The target was a SAM domain-containing protein from Rhizophagus.

Target sequence: MSSSSTLADKVKEYETESLIKFLQKDPKLKHIEVGDGFFMRLEEEKITGDSFLKLTGWEFKKYGMTLGQALDLEEYIKRLGSVLVVNLEKCYV

Starting minibinder: QENLLVIANVPPNVKGVKLPVPEEKGFKPDATIDKAIAYVDGKPLPESKFSVRVSKDGNTLIIDLDIKTDKETTVEIFIERQ

The predicted pose of the binder on its target:
């Protein structure tokens, strides 16, 4: 039986730099179109992955998001708990 | 069906990478794949350089990456399912 976890579990462990690199790769976040200012604000505030998971639309609005973006970010965070992370120990050629 | 993030560390000096993702709790390989995005050491891999398919027996997702590695390389594949 392999160990499985959710993406929320993985994100919870990130320091700020790793969090930002991850968020820039996630296609679900790209869909929200948060802009570069969003990532700069996360770095300025030193938001870790654990802290990011606790943010609400209020904080996102304070970071300069529109109401629509802020609500989308709240839903994005909630949905991280439903993405399975599968770590493969070996590959084949 | 749940979306996946598949992560693998590929050893150096590999040509052509095949990542079999067996059935796991909450994961059913035969579900429709809406789209996939792959990253190699954080850099996006063009869609022409990888594929995601279901094995003939339906029990395994198979991710093929047309890459060559010269060092230990981390691959990440975001898979969206319907």
């Amino acid at each position: 039986m392999s160990s499985s976890s959710t993406l929320a579990d993985k994100v919870k462990e990130y320091e700020t730099e790793s969090l930002i690199k991850f968020l820039q790769k996630d296609p679900k976040l790209k869909h929200i179109e948060v802009g570069d200012g969003f990532f700069m604000r996360l770095e300025e505030e030193k938001i870790t992955g654990d802290s990011f998971l606790k943010l609400t639309g209020w904080e996102f609005k304070k970071y300069g998001m529109t109401l629509g973006q802020a609500l989308d970010l709240e839903e994005y965070i909630k949905r991280l708990g439903s993405v399975l992370v599968v770590n493969l120990e070996k590959c084949y050629v | 069906q749940e979306n996946l993030l598949v992560i693998a560390n590929v050893p150096p000096n590999v040509k052509g990478v095949k990542l079999p993702v067996p059935e796991e709790k909450g994961f059913k390989p035969d579900a429709t794949i809406d789209k996939a995005i792959a990253y190699v050491d954080g850099k996006p891999l063009p869609e022409s350089k990888f594929s995601v398919r279901v094995s003939k027996d339906g029990n395994t997702l198979i991710i093929d990456l047309d890459i060559k590695t010269d060092k230990e390389t981390t691959v990440e594949i975001f898979i969206e399912r319907q």

All complexes described here were modeled, so the structures and binding outcomes are predictions rather than measurements.

## Design 1: V6I+K25E+I37H

In the starting binder, V6 rested on target L88, I37 lay against target P27, and the binder's K25 grazed target L84. The three substitutions together sharply weakened predicted affinity. No reliable complex emerged, so there were no new contacts to inspect. Polar histidine may have suited the proline ring poorly, but any of the three could have been responsible. The starting binder remained the parent.

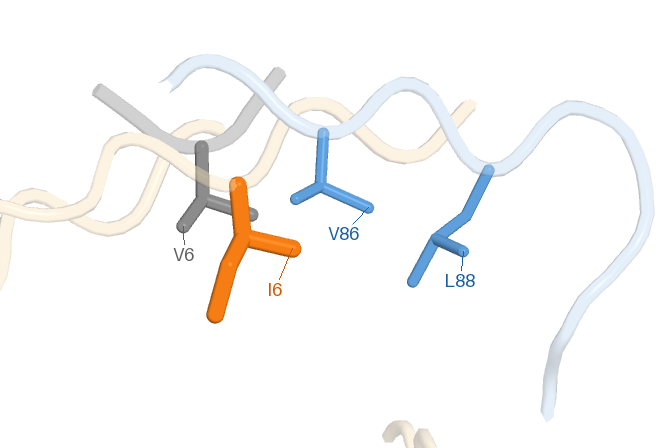
V6I near target V86 and L88, with the old side chain gray, the new one orange and target residues blue. Throughout, dashed lines are the polar contacts of just the one model drawn; some don't hold up in repeat predictions, and the text doesn't count them.

## Design 2: Q1S+G42D+E76D

Binder Q1 had no steady contact, G42 only brushed target K25, and E76 formed a salt bridge with that lysine. Predicted binding went up, and this design became the parent.

D76 kept the salt bridge and D42 added another, while S1 stayed free and binder V14 lost its hold on target V93. Two carboxylates around one positive side chain plausibly explained the gain, though no substitution was tested alone.

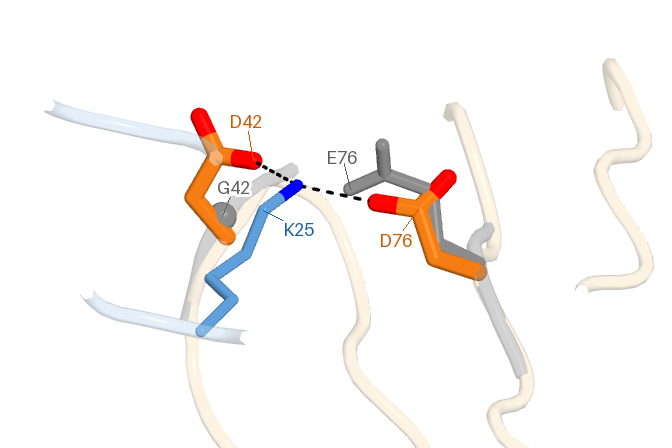
G42D and E76D beside target K25.

## Design 3: P20L+E80Y

Binder P20 skimmed target L88 and Y92, while E80 lay against target K28 and paired with its charge. Per the model, binding moved neither up nor down to any clear degree, so the parent stayed.

L20 settled against target Y92, and Y80 covered target P27 and K28 while hydrogen bonding to D26. Binder V14 regained target V93, but binder L5 lost V85. The added packing may simply have offset the missing salt bridge.

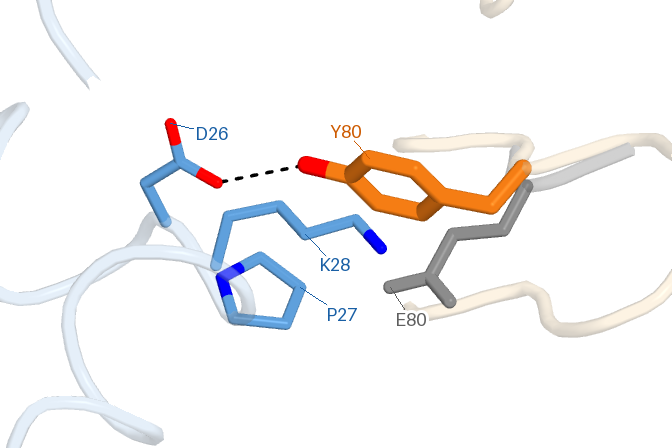
E80Y with target D26, P27 and K28.

## Design 4: E2D+L19Y+F27M

Binder E2 grazed target S82, L19 sat on target L88 and C91, and F27 touched target L84. The binder bearing these substitutions was predicted to stick about as well as the parent, which was retained.

Y19 kept both partners and reached target K90, whereas D2 and M27 made no lasting contact. Small gains and losses elsewhere, including a lost backbone hydrogen bond between binder N3 and target L84, seemed to cancel. Position 19 apparently had room for a ring.

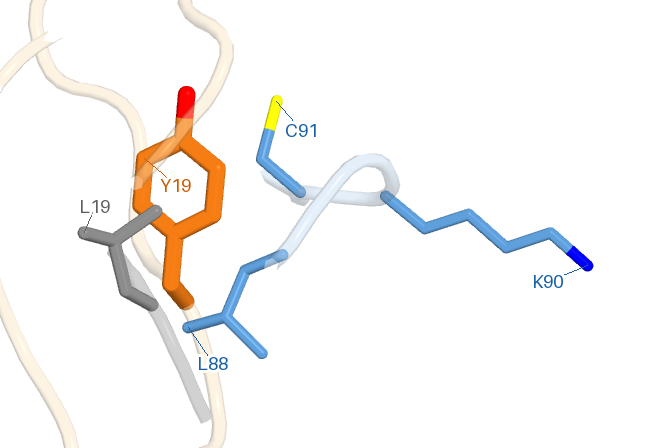
L19Y with target L88, K90 and C91.

## Design 5: V17S+Y39H+F78R

Binder V17 touched target C91. Y39 leaned on target K25 and hydrogen bonded to its backbone and to target K30, while F78 nestled among target F22, K25, D26 and P27. Predicted affinity fell steeply, and the parent stayed.

The model could not place this binder with confidence. Arginine probably fitted badly on a partly nonpolar, lysine-rich surface, and histidine lacked tyrosine's reach, but their effects could not be separated from that of V17S.

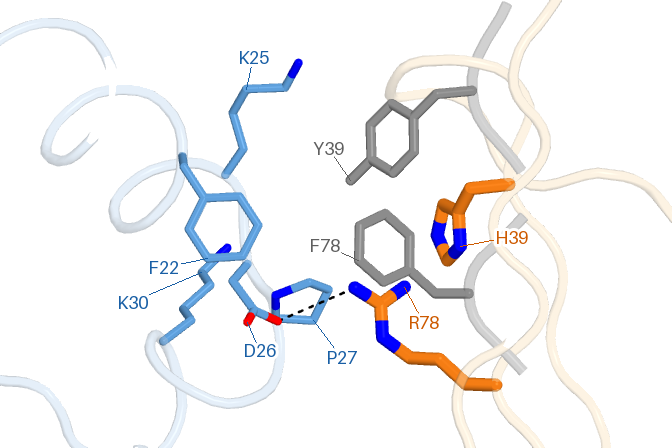
F78R and Y39H with target F22, K25, D26, P27 and K30.

## Design 6: Y39W+D76N

Both old residues engaged target K25: Y39 through packing and a hydrogen bond to the backbone, D76 through a salt bridge. Y39 also bonded to target K30. Computed binding went down a long way, leaving the parent in place.

W39 touched only target P27, and N76 found no steady partner. Binder D42 also lost its salt bridge, and F78 slipped off target F22. Removing a hydroxyl and a negative charge together seemed to dismantle the network around target K25.

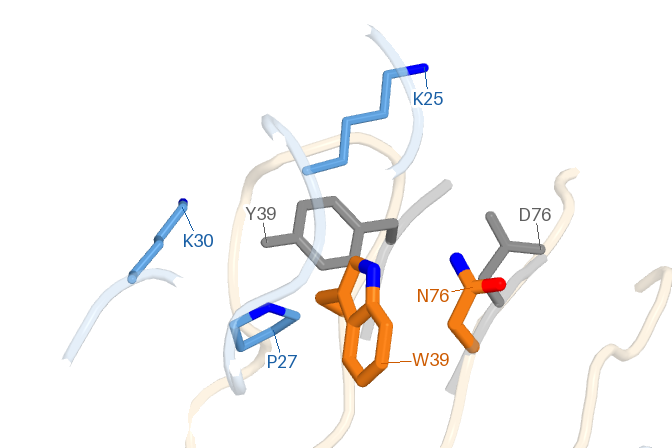
Y39W and D76N with target K25, P27 and K30.

## Design 7: D42G+F78Y+E80K

Binder D42 and E80 formed salt bridges with target K25 and K28, respectively, and F78 contacted target F22 and K25 through P27. Modeled binding moved far below that of the parent, which was kept.

No dependable binding mode was found. Deleting one acid and reversing another likely made the binder a poor electrostatic match for these lysines. That left it unclear whether tyrosine's extra hydroxyl at 78 did harm too.

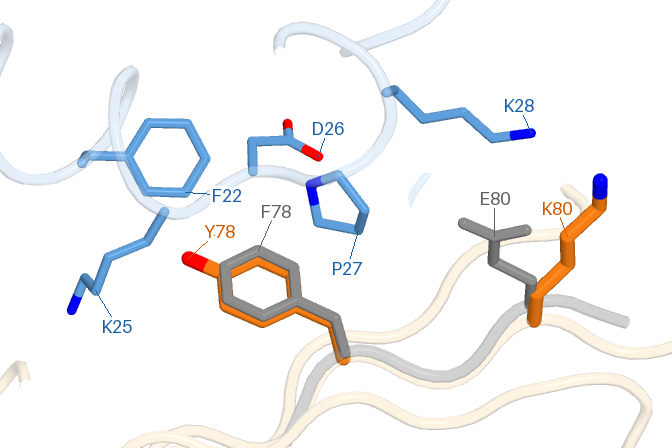
F78Y and E80K, laid onto the parent's pose, with target F22, K25, D26, P27 and K28.

## Design 8: V14A+K25S+D42G

Binder V14 lightly touched target V93, the binder's K25 rested on target V86, and D42 paired with the target's K25. This binder was expected to stick much worse than the parent and was dropped.

A14, S25 and G42 made only glancing contacts. Binder K18 also lost its backbone hydrogen bond to target Y92, and Y39 its bond to target K30. Three smaller side chains probably gave up too much packing and charge pairing at once.

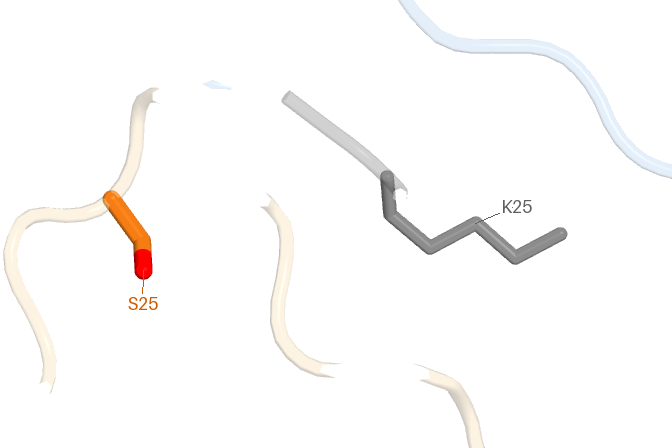
Binder K25S, with the parent laid onto the new pose and no target residue close enough to draw.

## Design 9: N9T+K25S

Binder N9 brushed target L88, E89 and C91, and the binder's K25 lay on target V86. The pair weakened predicted affinity, so the parent stayed.

T9 made a backbone hydrogen bond with target L88, but S25 touched nothing consistently. Binder V21 lost target V86, and the bond from binder K18 to target Y92 disappeared again. Serine may have been too short to cover the target's nonpolar strand. The milder drop than in design 8 hinted that D42G or V14A had added to the cost there.

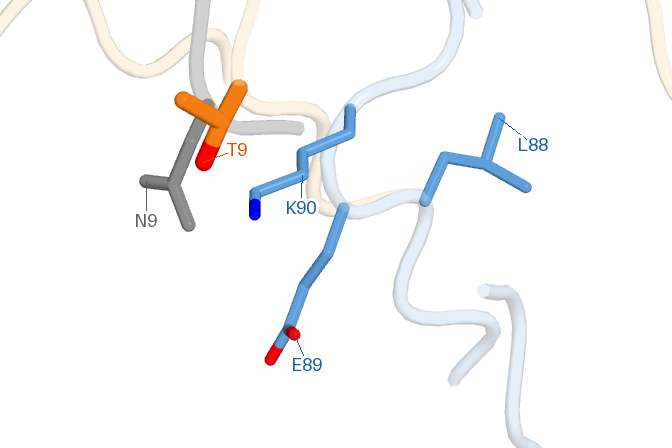
N9T with target L88, E89 and K90.

## Design 10: E2K+K15H+K25I

Binder E2 and K15 had only fleeting contact with target S82 and V93, respectively, while the binder's K25 sat on target V86. Predicted binding roughly stayed put, and the parent was kept.

K2 and I25 both lay against target L84, and H15 had no stable partner. The bond from binder K18 to target Y92 was again absent, so its loss alone seemed affordable. Isoleucine may have supplied the nonpolar contact that lysine's carbon chain had provided and serine could not.

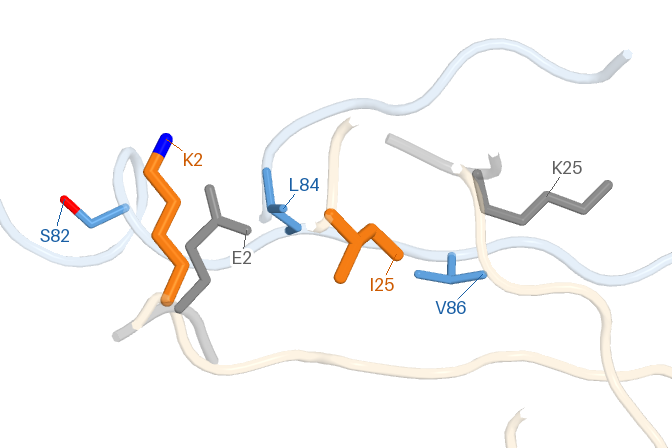
Binder K25I and E2K near target S82, L84 and V86, with the parent laid onto the new pose.

## Design 11: N3D+L5I+Y39E

Binder N3 and L5 paired through their backbones with target L84 and V86, and touched target V83 and V85. Y39 bonded to target K25 and K30. Per the model, binding moved steeply downward, and the parent stayed.

D3 and I5 preserved the strand pairing, but E39 had no steady contact and the binder shifted, losing contacts with target K10, V86 and Y92. The missing tyrosine was the likeliest cause, suggesting that an acid could not replace its ring and hydroxyl even near lysines.

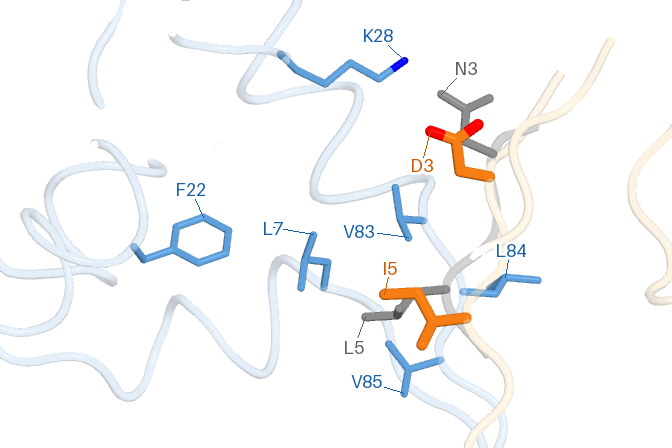
L5I and N3D with target L7, F22, K28, V83, L84 and V85.

## Design 12: V10E+K25R

Binder V10 rested on target C91, and the binder's K25 on target V86. The binder bearing both substitutions was predicted to stick far worse than the parent and was discarded.

The model settled on no trustworthy complex. Glutamate could have been costly at a nonpolar contact, and arginine's broad charged tip may have fitted less well than lysine or isoleucine. Neither explanation could be checked against contacts.

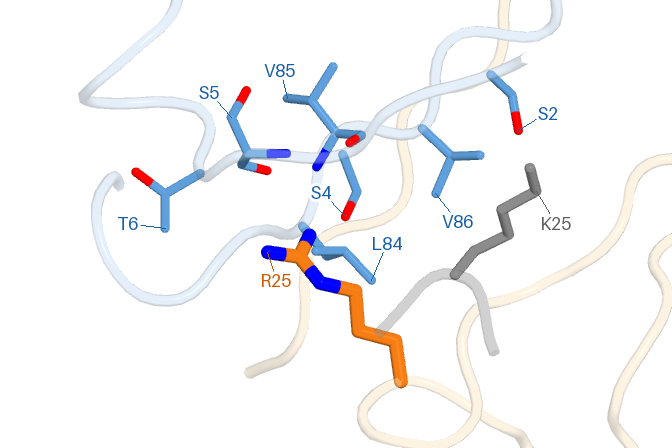
Binder K25R, laid onto the parent's pose, near target S2, S4, S5, T6, L84, V85 and V86.

## Design 13: P20L+K35E+E80Y

Binder P20 skimmed target L88 and Y92, K35 had no steady partner, and E80 was paired with target K28. The combination improved predicted affinity and became the parent.

L20 and Y80 made the same contacts as in design 3. E35 lay against target P27, formed a salt bridge with K28 and hydrogen bonded to H31. Since design 3 differed only by lacking K35E, that substitution earned the credit in this background. It probably restored the charge pairing that E80Y removed, while Y80 kept its own contacts.

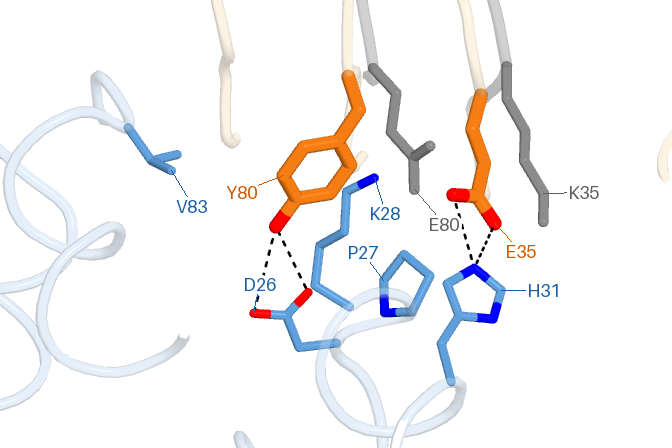
E80Y and K35E with target D26, P27, K28, H31 and V83.

## Design 14: I7W+E35I+D42E

Binder I7 touched target K10 and made backbone hydrogen bonds with target V86 and L88. E35 engaged target P27, K28 and H31, and D42 paired with target K25. Computed binding went down sharply, so design 13 remained the parent.

W7 kept the backbone bonds but exchanged target K10 for N87, and E42 kept its salt bridge. I35 retained only target P27. Losing the polar contacts at 35 was a likely cause, though the bulky tryptophan may have contributed.

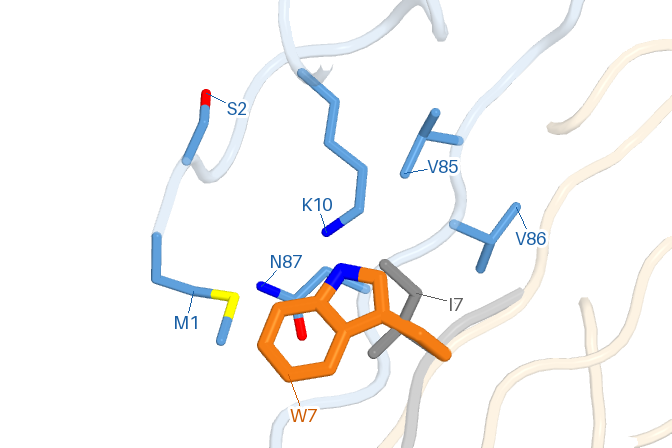
I7W with target M1, S2, K10, V85, V86 and N87.

## Design 15: V21L+E35Y+D42W

Binder V21 sat on target V86, while E35 and D42 formed salt bridges with target K28 and K25, respectively. Modeled binding moved far downward, and the parent stayed.

L21 reached both target V86 and L88, but Y35 merely grazed target K28 and W42 target K21. Both salt bridges were gone, which suggested that these positions needed negative charge more than aromatic surface.

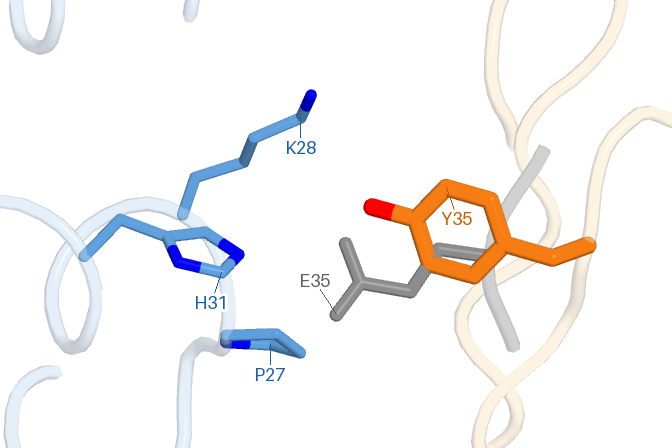
E35Y with target P27, K28 and H31.

## Design 16: L4E+G16S+F78W

Binder L4 lay on target L84, G16 brushed target V93, and F78 contacted target F22, K25, D26 and P27. This binder was expected to stick much worse than the parent, which was retained.

All those contacts survived, and W78 even added target L7, so the contacts did not explain the drop. A charge against leucine, a crowded tryptophan or the loss of a flexible loop glycine could each have been responsible.

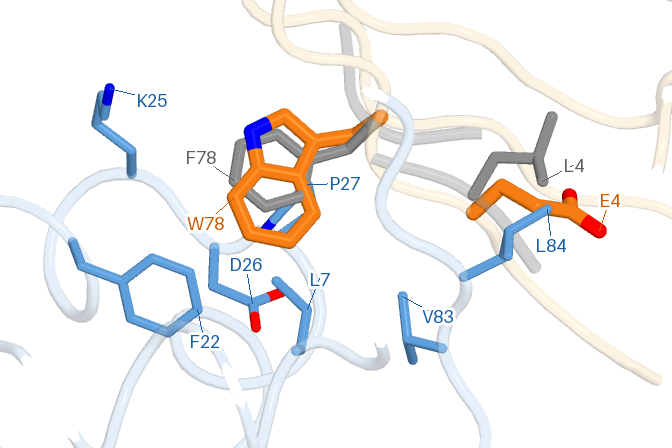
F78W and L4E with target L7, F22, K25, D26, P27, V83 and L84.

## Design 17: I37A+V54P

Binder I37 rested on target P27, and V54 had no steady target contact. The pair improved predicted affinity and was carried forward.

A37 still touched target P27, P54 stayed out of the interface, and binder E35 gained packing against target H31. The smaller alanine may have allowed a closer fit, but the contacts changed little, and an indirect effect of proline on the fold could not be excluded.

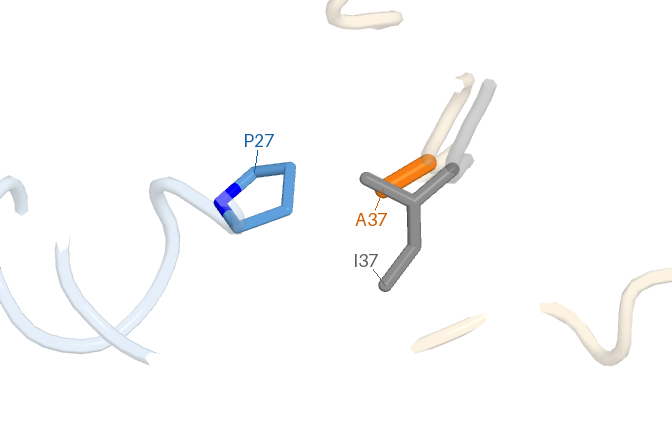
I37A beside target P27.

## What the predictions favored

Design 17 was the best overall, with a confidently modeled interface and far better predicted binding than the start. It carried Q1S+P20L+K35E+I37A+G42D+V54P+E76D+E80Y.

Final sequence: SENLLVIANVPPNVKGVKLLVPEEKGFKPDATIDEAAAYVDDKPLPESKFSVRPSKDGNTLIIDLDIKTDKETTVDIFIYRQ

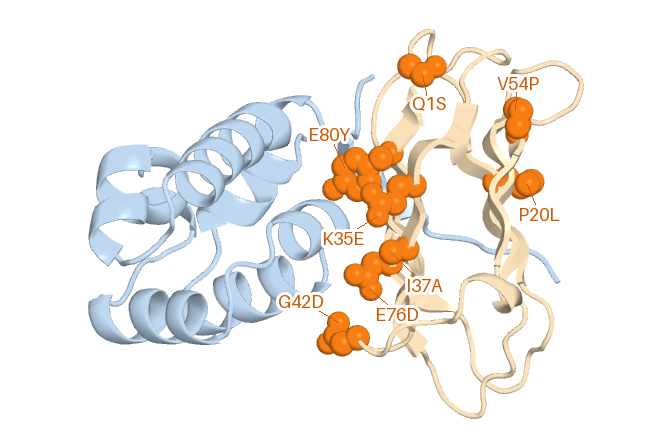
The final complex, with the target pale blue, the binder pale orange and side chains that differ from the start as orange spheres.

The predictions favored a binder that held two regions. Along the target's V83 to V93 stretch, binder N3, L5, I7 and K18 supplied backbone hydrogen bonds, while nonpolar side chains at 4 to 7, 14, 17 and 19 to 21 covered the surface. Binder position 25 tolerated lysine or isoleucine, whereas designs with serine, glutamate or arginine there scored lower.

Around the target's F22 to H31 stretch, the predictions favored acids at binder 42 and 76 for target K25, and at 35 for target K28 and H31, with binder D34 also reaching that K28 in the final model. They favored tyrosine at 39 for its hydrogen bonds, phenylalanine at 78, and a nonpolar residue at 37, where alanine sufficed. Tyrosine at 80 worked well alongside E35.

Although most substitutions were tested only in groups, the predictions argued against replacing Y39 or F78, stripping the acids that faced the target's lysines, or putting charges at the nonpolar binder positions 4 and 10.